# Side-chain changes in a minibinder for a PadR family regulator

The target was a DNA-binding transcriptional regulator of the PadR family, from Actinomycetes. The binding site combined a helical surface, an exposed tryptophan on a strand, and a loop rich in proline and arginine.

Target sequence: MGGGPRMTIPTRLVLEALVGASDRELYGVEIGELATLRSGTVHPILARLEGVGWLTSRWEEIDPQVEGRPPRRYYRLTAEGAVAARAALARAHRPAVAWLRPQVGET

Starting binder, 69 residues: MSFSPDYEEDYIFDFAQRMAEYARKNPGMTIAEAEREVAKKYPIQGRYYRSLDPPERREMLREYLEALR

Predicted structure:
């Protein structure tokens, strides 16, 4: 049975970042900042997510001589990945023991 | 400190990913052998990757091998 990626804590953080920014493409540094993970932890997770079809990437189409830099690699959830990531996060997010998080009013 | 995007990271990790994939398909190959073979196909990525200190490169590859297992 081929399932999604293992839902380790770092994988959950990466998926939360991707789902939270699903309206745009992100590059690896941005994902690491959003997930609060080092690049060395983030990038292997991105490779795994791309390998299971939840994530896709593209290289920027720019003229390096005009921009003065090489193209970046941008990531986005696939349609399948967006659905699967949200489902996986819902299963992983169980109501925590309430005493571990103070109850604070929203406003 | 600078918050500018570090585009070099993309090439470094792309190379590490390709090294891990190559090594997985060729058991018994040393890290140095894999690096040389992958650098033939991805010379730009290889240049960025090789700018890192050797211990950092080795740890990076190990993490990819675990992730892609």
């Amino acid at each position: 049975m081929g399932g999604g990626p293992r839902m380790t804590i770092p994988t959950r953080l990466v998926l939360e970042a991707l789902v939270g920014a699903s309206d745009r493409e992100l590059y690896g540094v941005e994902i690491g900042e959003l997930a609060t993970l080092r690049s060395g932890t983030v990038h292997p997770i991105l490779a795994r997510l791309e390998g299971v079809g939840w994530l896709t990437s593209r290289w920027e189409e720019i003229d390096p001589q005009v921009e003065g830099r090489p193209p970046r690699r941008y990531y986005r959830l696939t349609a399948e990945g967006a659905v699967a990531a949200r489902a996986a996060l819902a299963r992983a997010h169980r109501p925590a023991v309430a005493w571990l998080r103070p109850q604070v009013g929203e406003t | 400190m600078s918050f500018s995007p570090d585009y070099e990271e993309d090439y470094i990790f792309d190379f590490a990913q390709r090294m891990a994939e190559y090594a997985r398909k060729n058991p018994g190959m040393t890290i140095a052998e894999a690096e040389r073979e992958v650098a033939k196909k991805y010379p730009i990525q290889g240049r960025y990757y090789r700018s890192l200190d050797p211990p950092e490169r080795r740890e990076m590859l190990r993490e990819y091998l675990e992730a892609l297992r």

Binder helix 1 ran past target H43, W59 and the R69–R72 loop, while helix 4 lay against target H43, P44 and A47. All structures and outcomes here were computed, and none came from an experiment. Each mutant was made from, and compared with, the best design so far, called the parent sequence. Mutations always refer to the binder.

## 1. Y7L

Y7L, in helix 1, was predicted to be neutral. Leucine rested against target R69, P70 and R72 just as tyrosine had, suggesting that an aliphatic group could substitute for the ring. The parent sequence was retained.

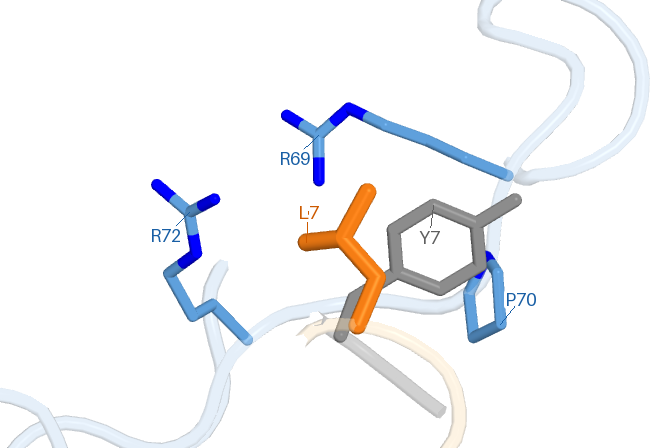
Y7L beside target R69, P70 and R72, with the old side chain gray, the new one orange and target residues blue. These views use one predicted model apiece and draw its polar contacts as dashes; the discussion ignores those that don't recur across predictions.

## 2. D10Y

D10Y ranked far worse. The helix 1 aspartate had contacted target W59 and R73 and hydrogen-bonded to the R73 backbone. The mutant could not be placed reliably, perhaps because a bulky ring could not reproduce that short polar link.

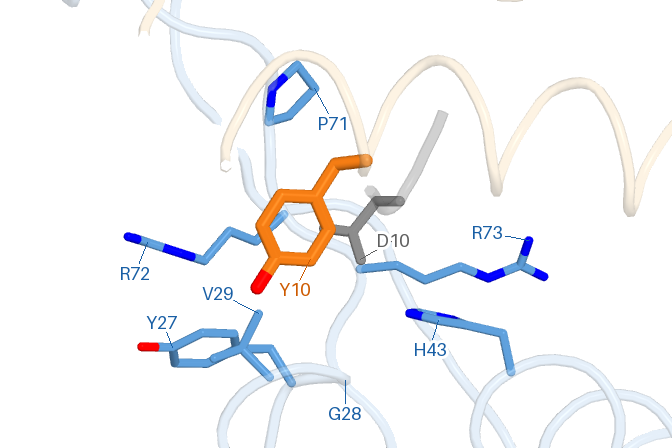
D10Y with target residues including H43, R72 and R73.

## 3. F13D, Q17M and Y48H

Together, F13D, Q17M and Y48H were predicted to be strongly deleterious. Binder F13 had covered target S39, G40 and H43, and Q17 had touched target A47; Y48, in helix 3, had no stable contact. Putting a charge in place of the ring may have been costly, but the binding mode was uncertain and no mutation was isolated.

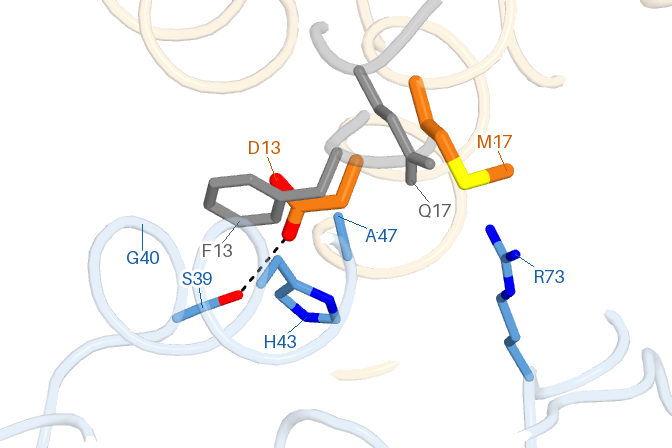
F13D and Q17M with target S39, G40, H43, A47 and R73.

## 4. Q17Y

Q17Y was a poorer predicted binder. Glutamine had lain against target A47, and the larger, more rigid tyrosine may have fitted badly there, although the model gave no dependable arrangement to inspect.

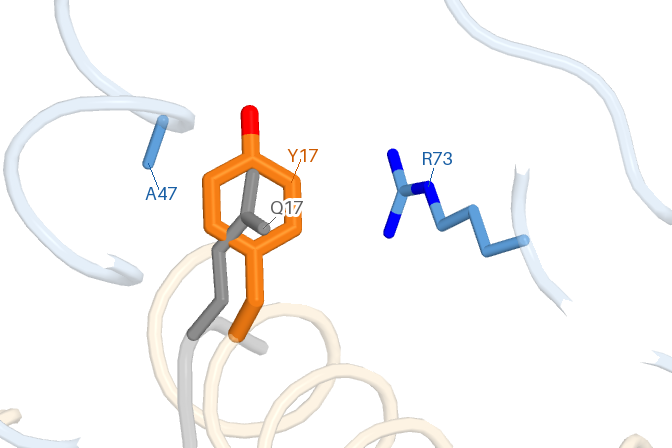
Q17Y near target A47 and R73.

## 5. Y64F

Y64F, in helix 4, ranked better and became the parent sequence. The ring stayed against target H43, P44 and A47, so this largely nonpolar patch apparently had no use for the hydroxyl. Elsewhere, binder D14 gained a hydrogen bond to target W59, and binder Q17 one to target E50.

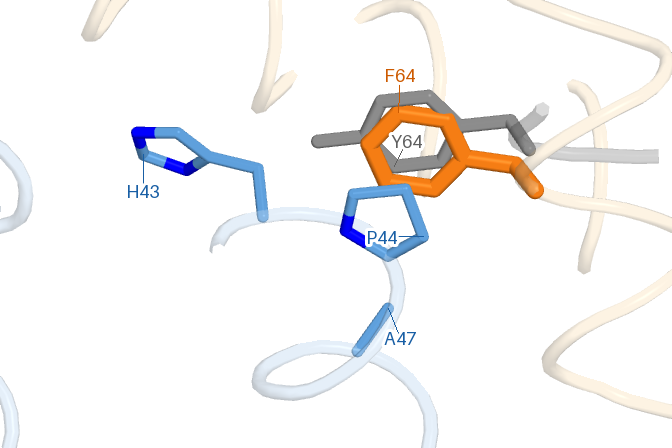
Y64F against target H43, P44 and A47.

## 6. D14S

D14S was predicted to be beneficial and was carried forward. Serine kept contact with target W59 but gave up the hydrogen bond to it and a salt bridge to target R73. Binder Y11 now rested on target P71, losing its backbone hydrogen bond there, and binder Y48 reached target P70. A small, uncharged residue may have let these surfaces settle together.

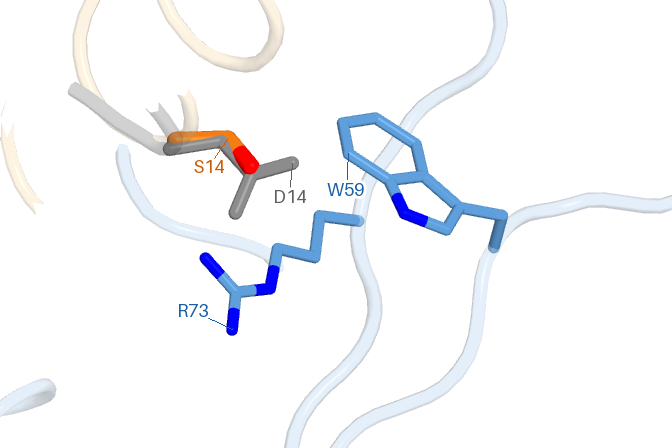
D14S beside target W59 and R73.

## 7. D6P, Y7D and Y11M

Predicted affinity was much lower with D6P, Y7D and Y11M. Binder D7 took over the salt bridge to target R72 from D6, but no longer lay on target R69. Binder M11 kept only P70 of its target partners W59, P70 and P71. Coverage of the loop thus shrank, though blame could not be divided.

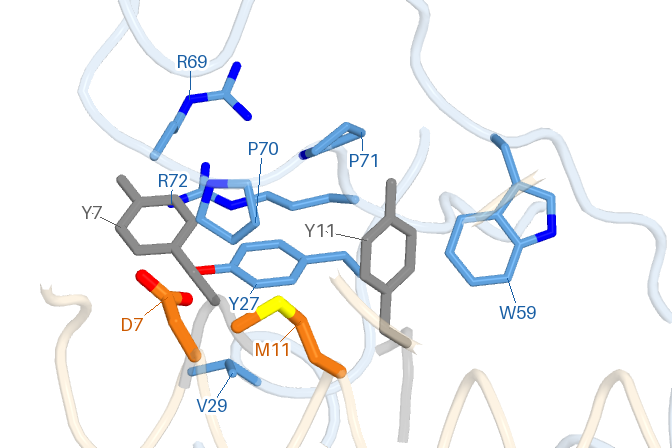
Y7D and Y11M with target residues including W59 and R69–R72.

## 8. Y7D, Y11M and E21K

The mutant carrying Y7D, Y11M and E21K ranked far worse. E21K removed a negative charge near target E50, which might ease repulsion, but both tyrosines facing the target loop were also gone. The resulting complex was too uncertain to interpret.

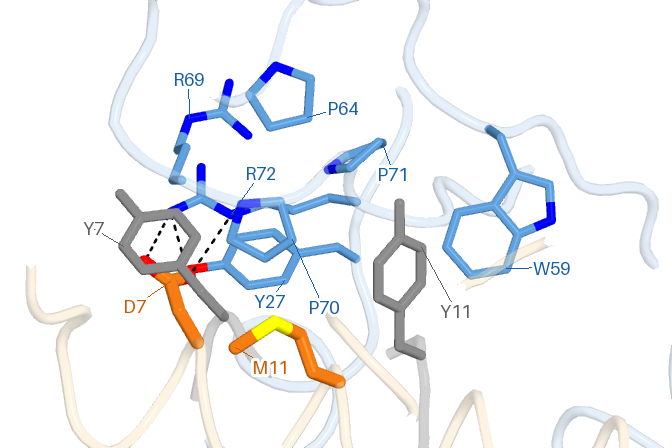
Y7D and Y11M with target residues including Y27, W59 and R69–R72.

## 9. Y7D, Q17R and R18K

Combining Y7D, Q17R and R18K gave a much poorer predicted binder, with no trustworthy placement. Besides losing the Y7 ring, it replaced a glutamine hydrogen-bonded to target E50 and R73 with a cation that R73 might repel. Binder position 18, also near that arginine, stayed positive.

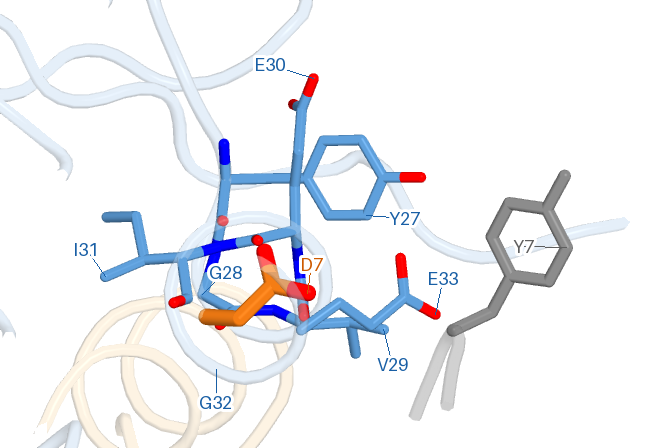
Y7D, with the mutant overlaid on the parent's pose, beside target Y27–E33.

## 10. Y11M

Y11M alone was predicted to be strongly deleterious. Methionine touched target P70 but lost W59 and P71, and binder E9 lost its hydrogen bond to target H43. A broad, flat ring probably spanned the tryptophan and prolines better than a flexible chain.

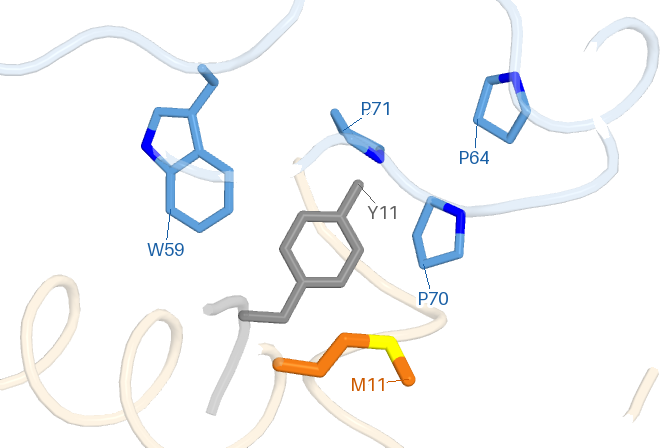
Y11M with target W59, P64, P70 and P71.

## 11. F3K, F13V and S14T

F3K, F13V and S14T together ranked far worse. Binder position 3, in the N-terminal loop, made no lasting contact either way. Binder T14 stayed on target W59 and hydrogen-bonded to R73, while V13 retained target H43 but lost S39 and G40. That reduced coverage was a plausible, unproven cause.

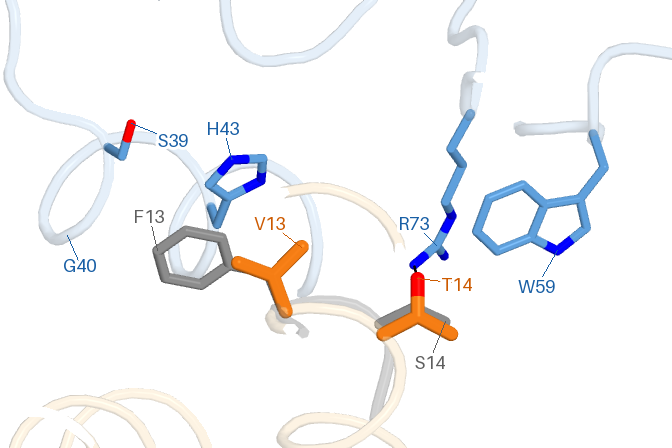
F13V and S14T with target S39, G40, H43, W59 and R73.

## 12. Q17N

Q17N had much lower predicted affinity. Asparagine only grazed target A47 and lacked glutamine's hydrogen bonds to target E50 and R73. Since the amide was preserved, the missing methylene pointed to a need for reach.

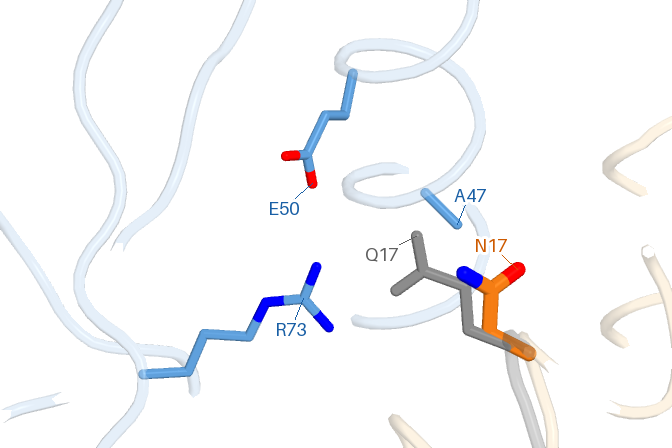
Q17N with target A47, E50 and R73.

## 13. Y7D, F13H and R18K

Y7D with F13H and R18K was a far poorer predicted binder. The mutations put an acid against the target loop and a more polar ring over target S39, G40 and H43, while conserving the charge near R73. No convincing complex emerged, and their effects could not be separated.

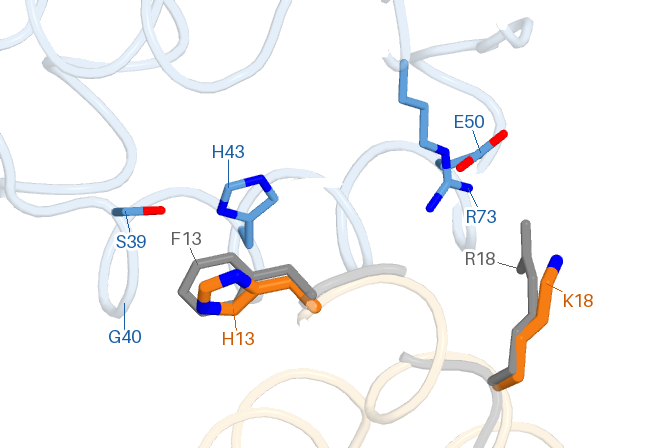
F13H and R18K with target S39, G40, H43, E50 and R73.

## 14. Y7D

By itself, Y7D ranked far worse. The binder shifted, leaving aspartate away from target R69, P70 and R72 and just brushing Y27 and V29. Binder D6 also lost its salt bridge to target R72. Given leucine's earlier neutrality, this parent sequence seemed to depend on nonpolar bulk at position 7.

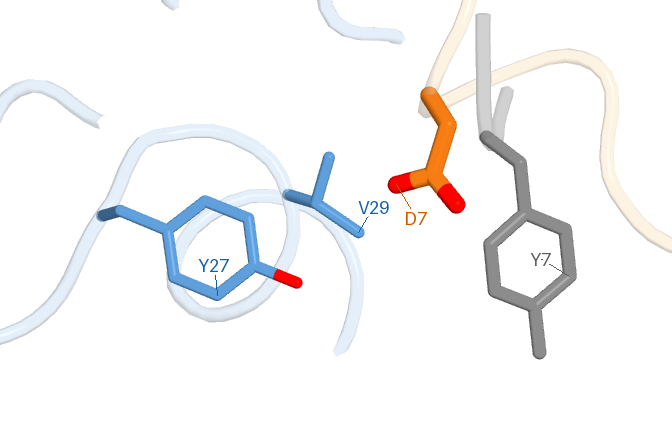
Y7D near target Y27 and V29, with the parent overlaid on the mutant's pose.

## 15. D10E

D10E was predicted to be deleterious. Aspartate had contacted target W59, R72 and R73; glutamate made only glancing contacts and lost the hydrogen bond to the R73 backbone. As with tyrosine, the longer side chain probably misfitted, even with the charge conserved.

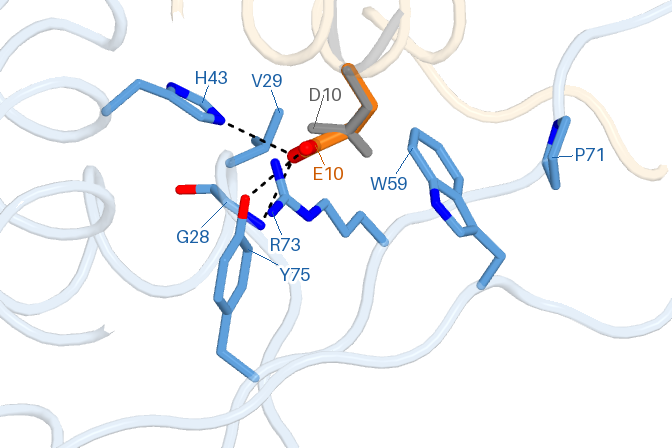
D10E with target residues including V29, H43, W59 and R73.

## 16. F3Y

F3Y ranked about the same, and the parent sequence stayed. Neither ring engaged the target consistently, so the added hydroxyl probably had little to act on.

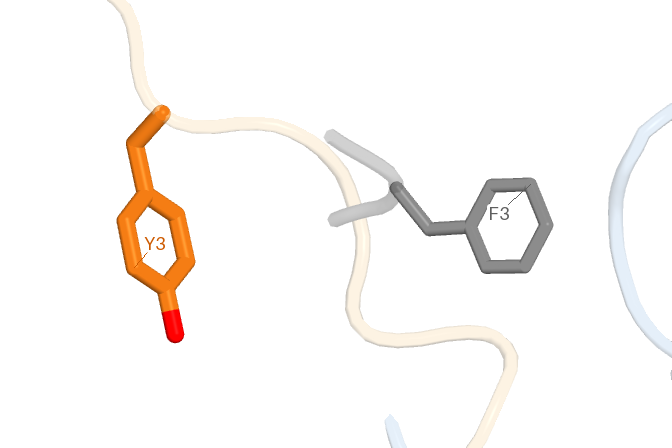
F3Y, with the parent overlaid on the mutant's pose and no target residue near enough to draw.

## 17. S4I, L61V and E63D

S4I, L61V and E63D together gave a better predicted binder, which became the parent sequence. Binder positions 4 (loop) and 61 (helix 4) had no persistent target contact, and either acid at 63 only skimmed target G40 and P44. Binder R18 no longer sat close to target R73, but Q17 lost its hydrogen bond to target E50. The contacts did not clearly explain the gain.

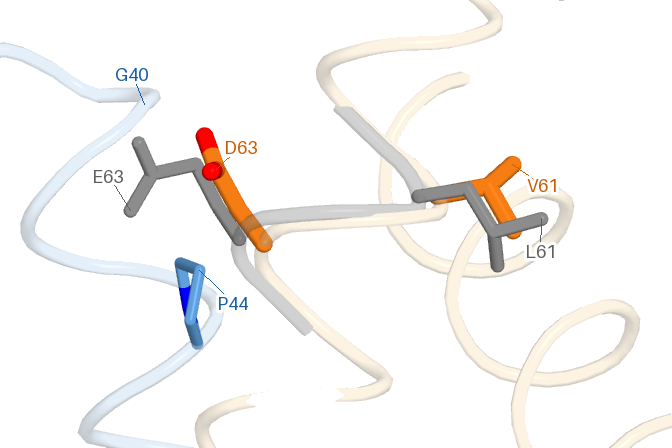
E63D and L61V with target G40 and P44.

## 18. Y11M

On the new parent sequence, Y11M ranked worse. Methionine held target W59 and P70 but lost P71. Retaining the tryptophan contact may explain why the penalty was smaller than before.

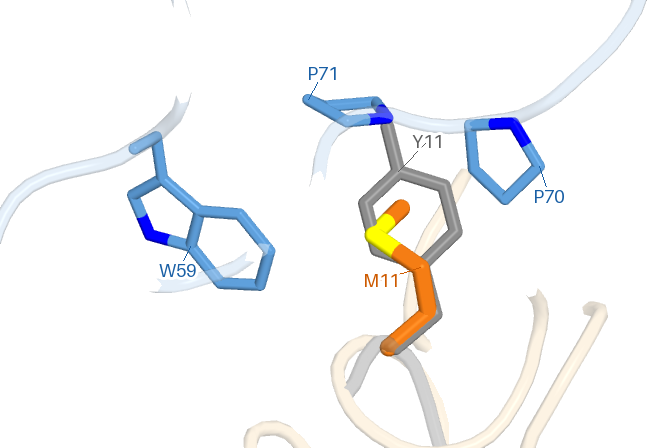
Y11M against target W59, P70 and P71.

## 19. S2N, F3Y and Y7D

S2N, F3Y and Y7D were jointly predicted to be neutral and were not adopted. Binder positions 2 and 3 remained off the interface, and D6 lost its salt bridge to target R72. In this parent sequence, binder Y7 rested only on target R69, a contact that aspartate preserved. That smaller role may explain the tolerance, though the accompanying mutations could have compensated.

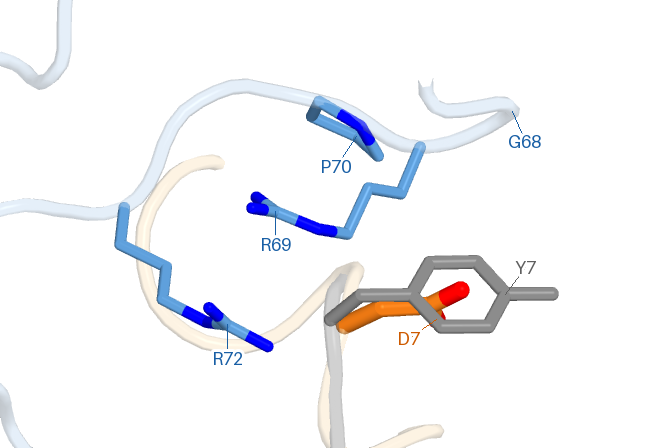
Y7D beside target G68, R69, P70 and R72.

## What the predictions favored

The best design was mutant 17, carrying S4I, D14S, L61V, E63D and Y64F. It ranked far better than the start, and its interface was modelled with confidence.

Final sequence: MSFIPDYEEDYIFSFAQRMAEYARKNPGMTIAEAEREVAKKYPIQGRYYRSLDPPERREMVRDFLEALR

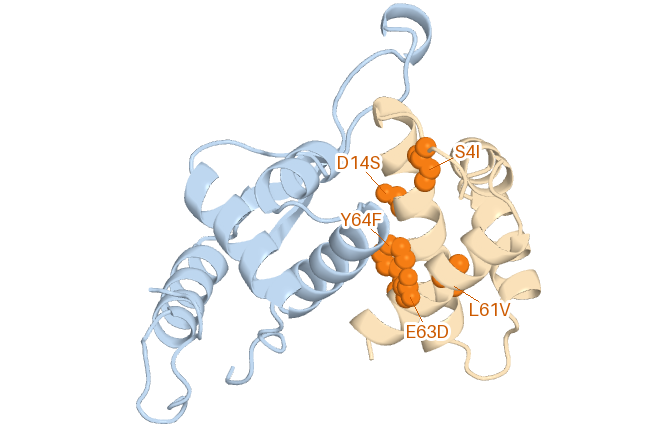
The final complex, with the target pale blue, the binder pale orange and side chains changed from the start as orange spheres.

The predictions favored aromatic rings on the target's nonpolar surfaces: binder Y11 across W59, P70 and P71, and F64 on H43, P44 and A47. Binder F13 over target S39, G40 and H43 also appeared important, although it was never mutated alone. Position 7 preferred tyrosine or leucine to aspartate while it lay broadly against the target loop, but seemed more permissive in the final design.

Polar positions appeared to need the right length: aspartate at binder 10 for the target R73 backbone, glutamine at 17 for target A47 and R73, and serine rather than aspartate at 14 beside target W59. Binder E9, hydrogen-bonded to target S39 and H43, was part of the interface but went untested. The changes to avoid, by these predictions, were enlarging D10, shortening Q17 or making it aromatic, and exchanging the Y11 ring for methionine.